Student: What does the starting design look like on its target, M-AAA protease-interacting protein 1, mitochondrial, from Ditrysia?

The design is a 91-residue minibinder: SGDISRRILKEAQKLLYELYRVVTPPLQPPVEDIARRVRGMNPKELREAVSKLHDIIEKVKKSNMSDEKKVEAFQLLASIIVLLQEVLDRS

The target sequence is: MTKIDFSVLRSVWDPSFTEKDFKFGTKQAISRVTQVISDGKYEQLNGLLTKPARLSLLRELERNWNNRHRALLALKHEDIQISSPRKVYFIRIADKKFCDVDMSFLALKWVPINAVDSLIFTEILARFHREYTPHCIPEWTIAYFKITRFEVLRR

Backbone model:
Amino acid sequence: MTKIDFSVLRSVWDPSFTEKDFKFGTKQAISRVTQVISDGKYEQLNGLLTKPARLSLLRELERNWNNRHRALLALKHEDIQISSPRKVYFIRIADKKFCDVDMSFLALKWVPINAVDSLIFTEILARFHREYTPHCIPEWTIAYFKITRFEVLRR
Amino acid sequence: SGDISRRILKEAQKLLYELYRVVTPPLQPPVEDIARRVRGMNPKELREAVSKLHDIIEKVKKSNMSDEKKVEAFQLLASIIVLLQEVLDRS
Repeated sequence: MTKIDFSVLRSVWDPSFTEKDFKFGTKQAISRVTQVISDGKYEQLNGLLTKPARLSLLRELERNWNNRHRALLALKHEDIQISSPRKVYFIRIADKKFCDVDMSFLALKWVPINAVDSLIFTEILARFHREYTPHCIPEWTIAYFKITRFEVLRR
Repeated sequence: SGDISRRILKEAQKLLYELYRVVTPPLQPPVEDIARRVRGMNPKELREAVSKLHDIIEKVKKSNMSDEKKVEAFQLLASIIVLLQEVLDRS
């Protein structure tokens, strides 16, 4: 299903689009966002996420994530084992057009905690949003970001 | 091929089941089974379970299985992590 939608995107809206480059870019974006969270440099989320997604993420972090757990969220590109498109949306509103892509990411990493290697499994759901209206800046922004699973094996 | 993928998934499922039985004992087991089932895992069994988890993770990472099968495997591995941590917490 999503492969057909990506073919339509490339054929009709964006001849430069490839699924491979898109997936690579989304993994880099997820790595960047999780690193920013881990470093506590939240002002650097500006421009990576839409304002609603950024505010929602900050609220979630404040409610449910202490500083120790936030430090464990950082993901390198190689930690992300699966980047899977789940749904593609073609959206037309008046004279504007947008493409949204829901992506699921599964990551595994080994991290030393108190000198003992711990295994961390992280699942992230993110929506990537791009305006394709002529003359718009050609970039993908995260319109939704949620850590849907976080499991730590300690010791 | 599909046979290798099935074997890896069966290994993960077997480990998950073994851990599940440790954390969720039967409601009314035979008397002589109670001590064994409530005992949990000794340190050797725990090291073996962690070693199996490491082995399965590497097999999935290096496999030619489809992304769909890898997702299935990683979700099983996440469940294994949860149960293994519960066993460690009870130890």

Tutor: Helices 3 and 4 lie against the target's strands, covering its hydrophobic I82, L106, L108, W110, L119, F121 and L153 and reaching its charged E123, R149 and E151. Every structure and outcome here is a computed prediction, with no binding measurements behind it.

Student: The first step is A78W in helix 4, where the alanine rests against the target's F121 and R149. What happens?

Tutor: It ranks far worse than the start, which remains our baseline, the best design so far. No reliable pose emerges. Tryptophan probably needs more room than this spot offers.

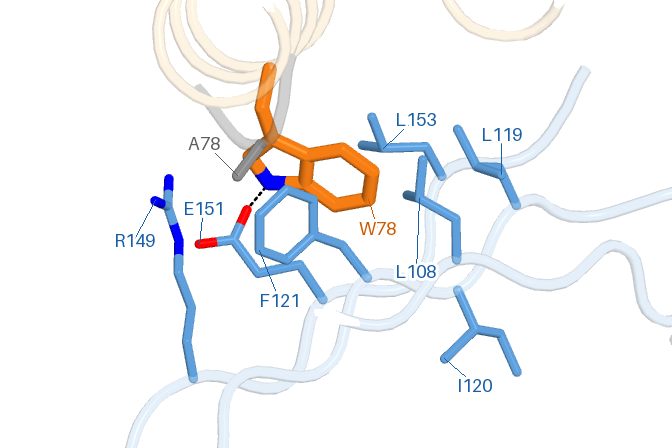
A78W is shown near target F121 and R149, with the old side chain gray, the new one orange and target residues blue. In every panel, a dashed line is a polar contact in that particular model; the discussion ignores those that don't recur across predictions.

Student: In the same helix, Q75 hydrogen-bonds to the target's E123 and R149. How does Q75E fare?

Tutor: It is predicted to be deleterious, and the binder's placement becomes uncertain. The new negative charge may repel the target's E123.

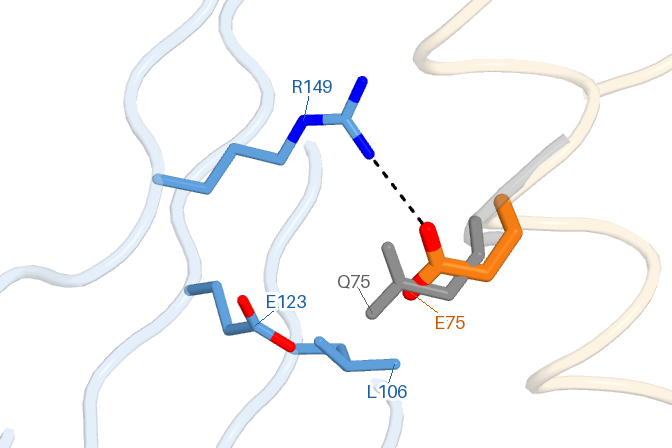
Q75E is shown with target L106, E123 and R149.

Student: S79, also in helix 4, only grazes the target's R149. What about S79D?

Tutor: That ranks better and becomes the baseline. The aspartate forms a salt bridge with that arginine, so matching charges is the likely benefit.

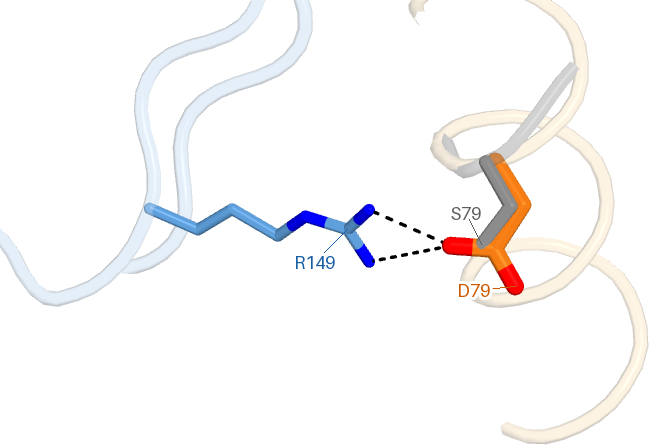
S79D is shown beside target R149.

Student: Back at the alanine against target F121 and R149, what does A78D do?

Tutor: The design ranks far lower, with no dependable pose. Burying a charge against an aromatic ring is probably costly. Together with A78W, this suggests the position needs something small and nonpolar.

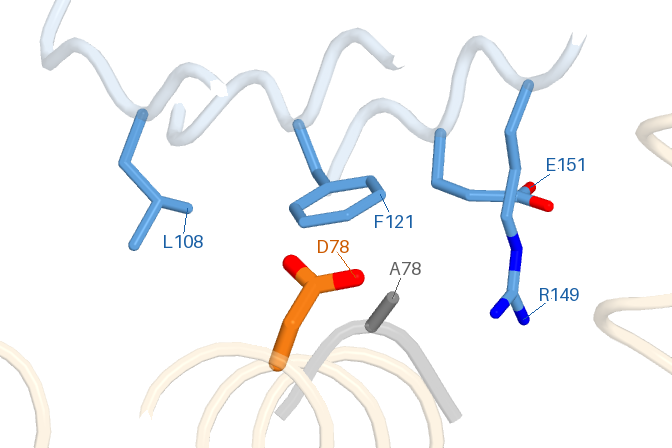
A78D is laid onto the earlier pose, near target F121, R149 and E151.

Student: Suppose we pair D67E with Q75V in helix 4. D67 brushes the target's K23 and I82, while Q75 hydrogen-bonds to its E123 and R149.

Tutor: The pair is predicted to be neutral and isn't kept. E67 makes a salt bridge with target K23, while V75 loses the hydrogen bonds and just skims target R149. K70 also leaves target I82, and A78 leaves target R149. The effects could cancel, or both could be small.

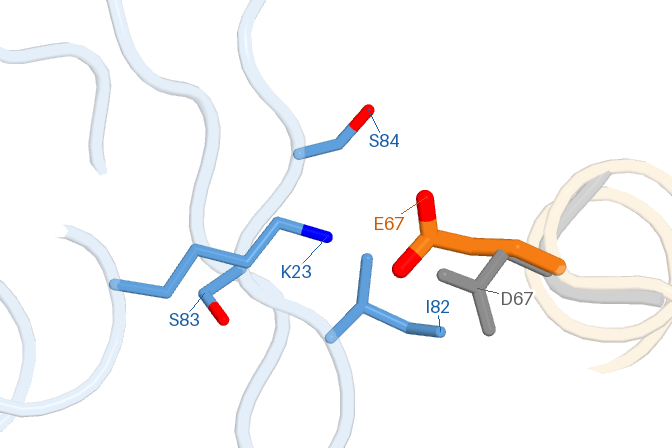
D67E is shown with target K23, I82, S83 and S84.

Student: And Q75I with D79A? Q75 has those same hydrogen bonds, and D79 has its salt bridge to target R149.

Tutor: This ranks far worse, and the complex can't be modelled with confidence. Stripping both polar partners from the target's arginine may be the cause, though neither mutation can be blamed alone.

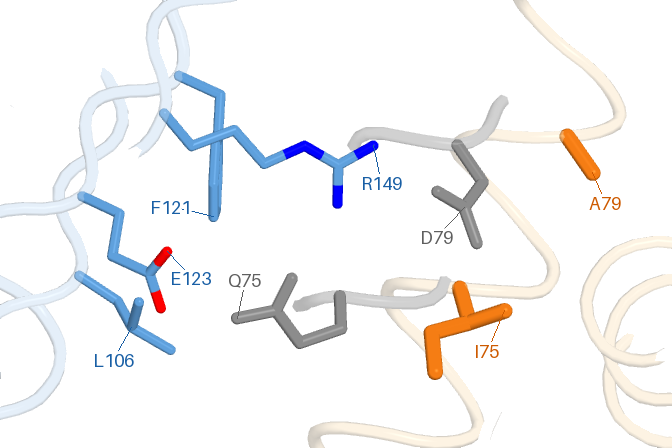
Q75I and D79A are laid onto the earlier pose, near target E123 and R149.

Student: In helix 3, V50 has no consistent contact with the target. Does V50I matter?

Tutor: It ranks higher and joins S79D in the baseline. I50 itself only grazes target R154, but the binder's H54 now lies against target L119 and L153 and hydrogen-bonds to the backbone of target R154. Meanwhile L53, I57 and F74 lose contact with target L119, L108 and Q81, respectively. The larger side chain may shift the helix so that H54 sits better.

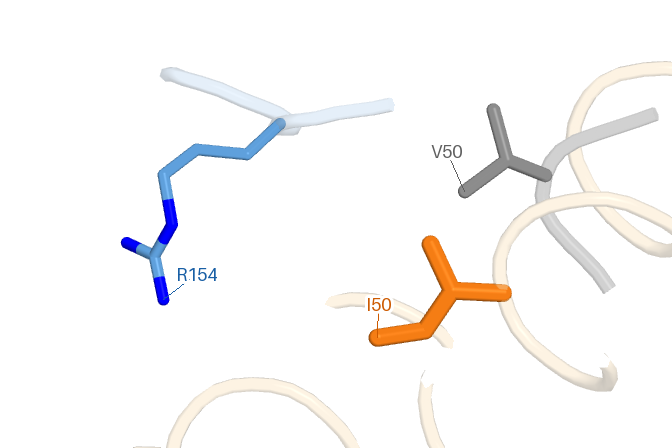
V50I is shown beside target R154.

Student: What about D67E alone? The aspartate now leans on the target's I82.

Tutor: The ranking is about the same, so D67 stays. The glutamate keeps that contact and again pairs with target K23, while F74 loses target I82. An exposed salt bridge may add little because water competes for both charges. This hints that Q75V was roughly neutral too, although the baseline has since changed.

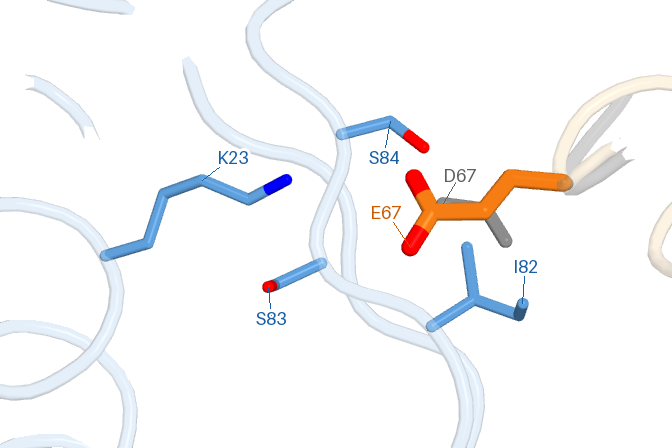
D67E is shown near target K23 and I82.

Student: Next come S51T and I57K in helix 3. S51 lightly touches the target's R155, and I57 sits against its L119.

Tutor: Together they are predicted to be strongly deleterious, leaving no trustworthy pose. A lysine forced into a hydrophobic patch is a plausible cause, but its effect can't be separated from the threonine's.

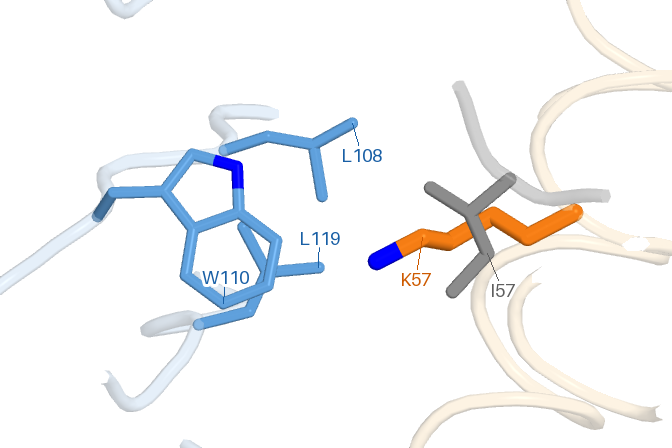
I57K is laid onto the earlier pose, among target L108, W110 and L119.

Student: How about I8L in helix 1 with T24P in a loop? Neither original residue keeps contact with the target.

Tutor: The pair is predicted to be beneficial, and both are carried forward. Neither new residue makes a steady contact either, though K61 gains target L108 and F74 loses target I82. Proline might stiffen the loop, but the contacts don't explain the gain or show which mutation matters.

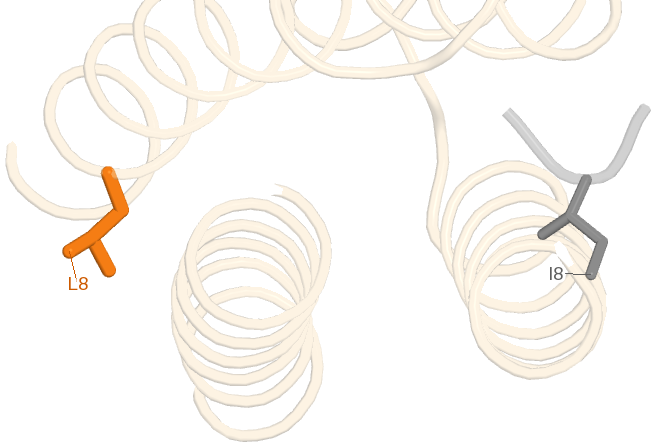
I8L is shown with the old binder laid onto the new pose and no target residue close enough to draw.

Student: K61 in helix 3 now lies against the target's Q81 and L108. What does K61R do?

Tutor: It ranks lower. The arginine keeps target Q81 but trades target L108 for W110. That tryptophan loses its packing with the binder's H54 and its hydrogen bond to the binder's E58, while F74 regains target I82. The bulkier arginine seems to disturb its neighbours.

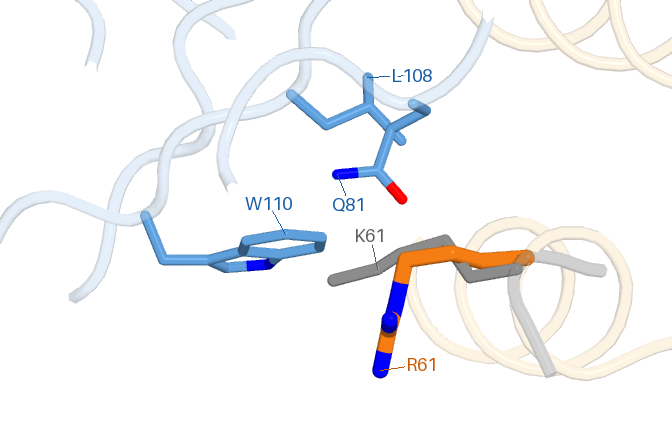
K61R is shown with target Q81, L108 and W110.

Student: And V60I next door, where the valine has no lasting target contact?

Tutor: That ranks worse. I60 makes no lasting contact either, and F74 regains target I82, which hardly explains the drop. Perhaps the extra carbon crowds the binder's own fold.

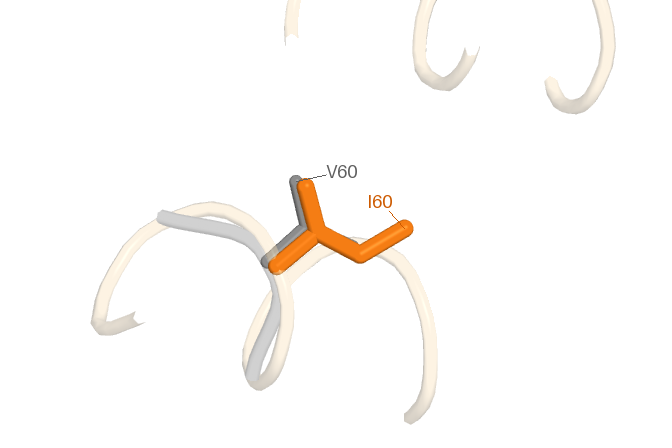
V60I is shown with no target residue close enough to draw.

Student: E58 in helix 3 hydrogen-bonds to target W110, and I81 in helix 4 rests on target L153. What if we make E58D and I81L?

Tutor: The prediction is neutral, so the baseline holds. L81 still meets target L153, while the shorter D58 loses the hydrogen bond. H54, K61 and Q85 lose packing with target L119, L108 and L153, respectively. Those contacts may be dispensable, or the leucine may compensate.

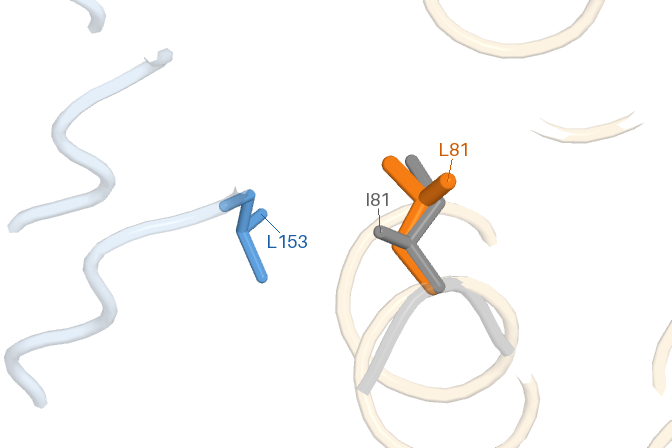
I81L is shown beside target L153.

Student: D67 sits against the target's I82. How does D67L compare?

Tutor: It is predicted to be deleterious. Leucine keeps that contact, but K61, K70 and V71 come away from target L108, I82 and L106, respectively. Since glutamate is tolerated, an acidic side chain here may help seat this end of helix 4.

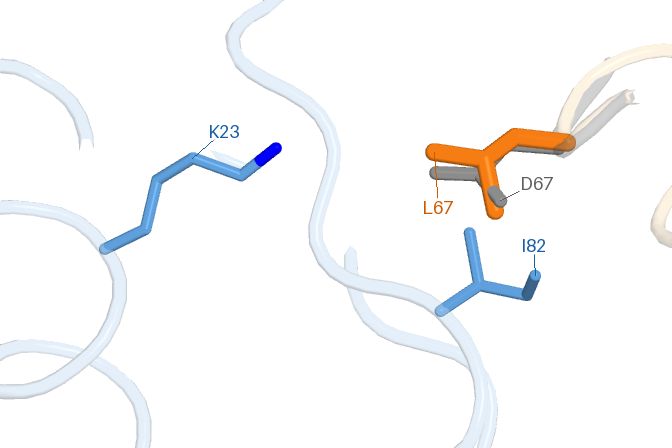
D67L is shown with target K23 and I82.

Student: What about K70Y with V71A in that helix? Both original residues touch target I82, and V71 also meets target L106.

Tutor: The design ranks lower. Y70 still lies on target I82, but A71 scarcely reaches either of the valine's partners. E58 gains packing with target W110, and F74 with target Q81. Lost hydrophobic contact at position 71 could be responsible, though the tyrosine may contribute.

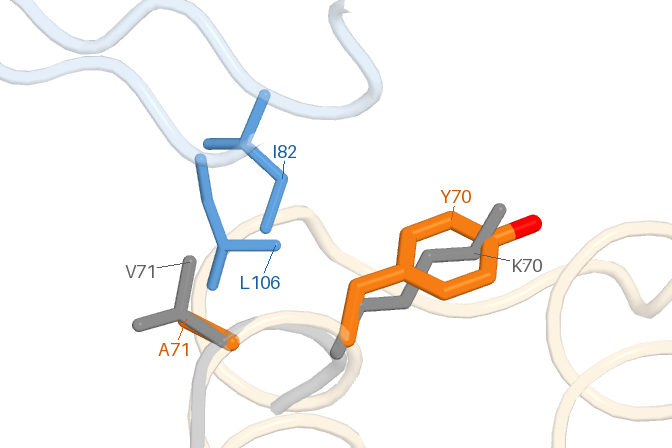
V71A and K70Y are shown with target I82 and L106.

Student: Which design ranks highest overall?

Tutor: The one carrying I8L, T24P, V50I and S79D, which ranks far better than the start: SGDISRRLLKEAQKLLYELYRVVPPPLQPPVEDIARRVRGMNPKELREAISKLHDIIEKVKKSNMSDEKKVEAFQLLADIIVLLQEVLDRS

Its interface is confidently predicted and includes salt bridges from D55 to target R155 and from D89 to target R154.

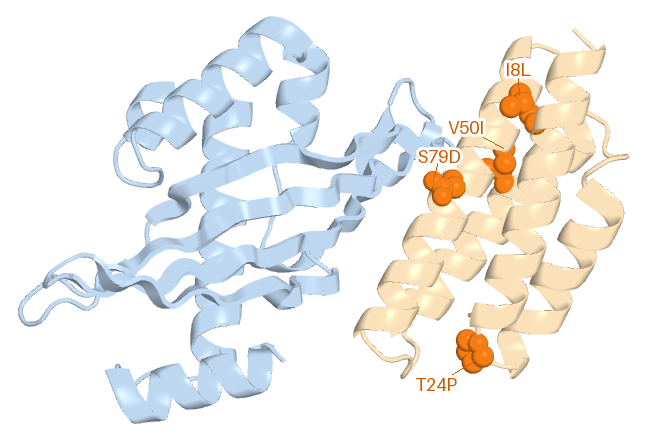
The final complex is shown with the target pale blue, the binder pale orange and side chains that differ from the start as orange spheres.

Student: So what does this target want from a binder?

Tutor: The predictions favor nonpolar side chains over the target's strands: I57 on its L119, V71 on its I82 and L106, F74 on its L106 and L108, a small A78 on its F121, and isoleucine or perhaps leucine at 81 on its L153. Around these, they favor acidic partners for the target's arginines, most clearly D79, and H54 and Q85 hydrogen-bonding to the backbone of its R154. Isoleucine is preferred at binder position 50, lysine at 61 and an acid at 67.

They disfavor bulk or negative charge at 78, glutamate at 75, arginine at 61, isoleucine at 60 and leucine at 67. Paired steps also caution, less firmly, against putting a charge at 57, shrinking 71, or removing the polar groups at 75 and 79 together.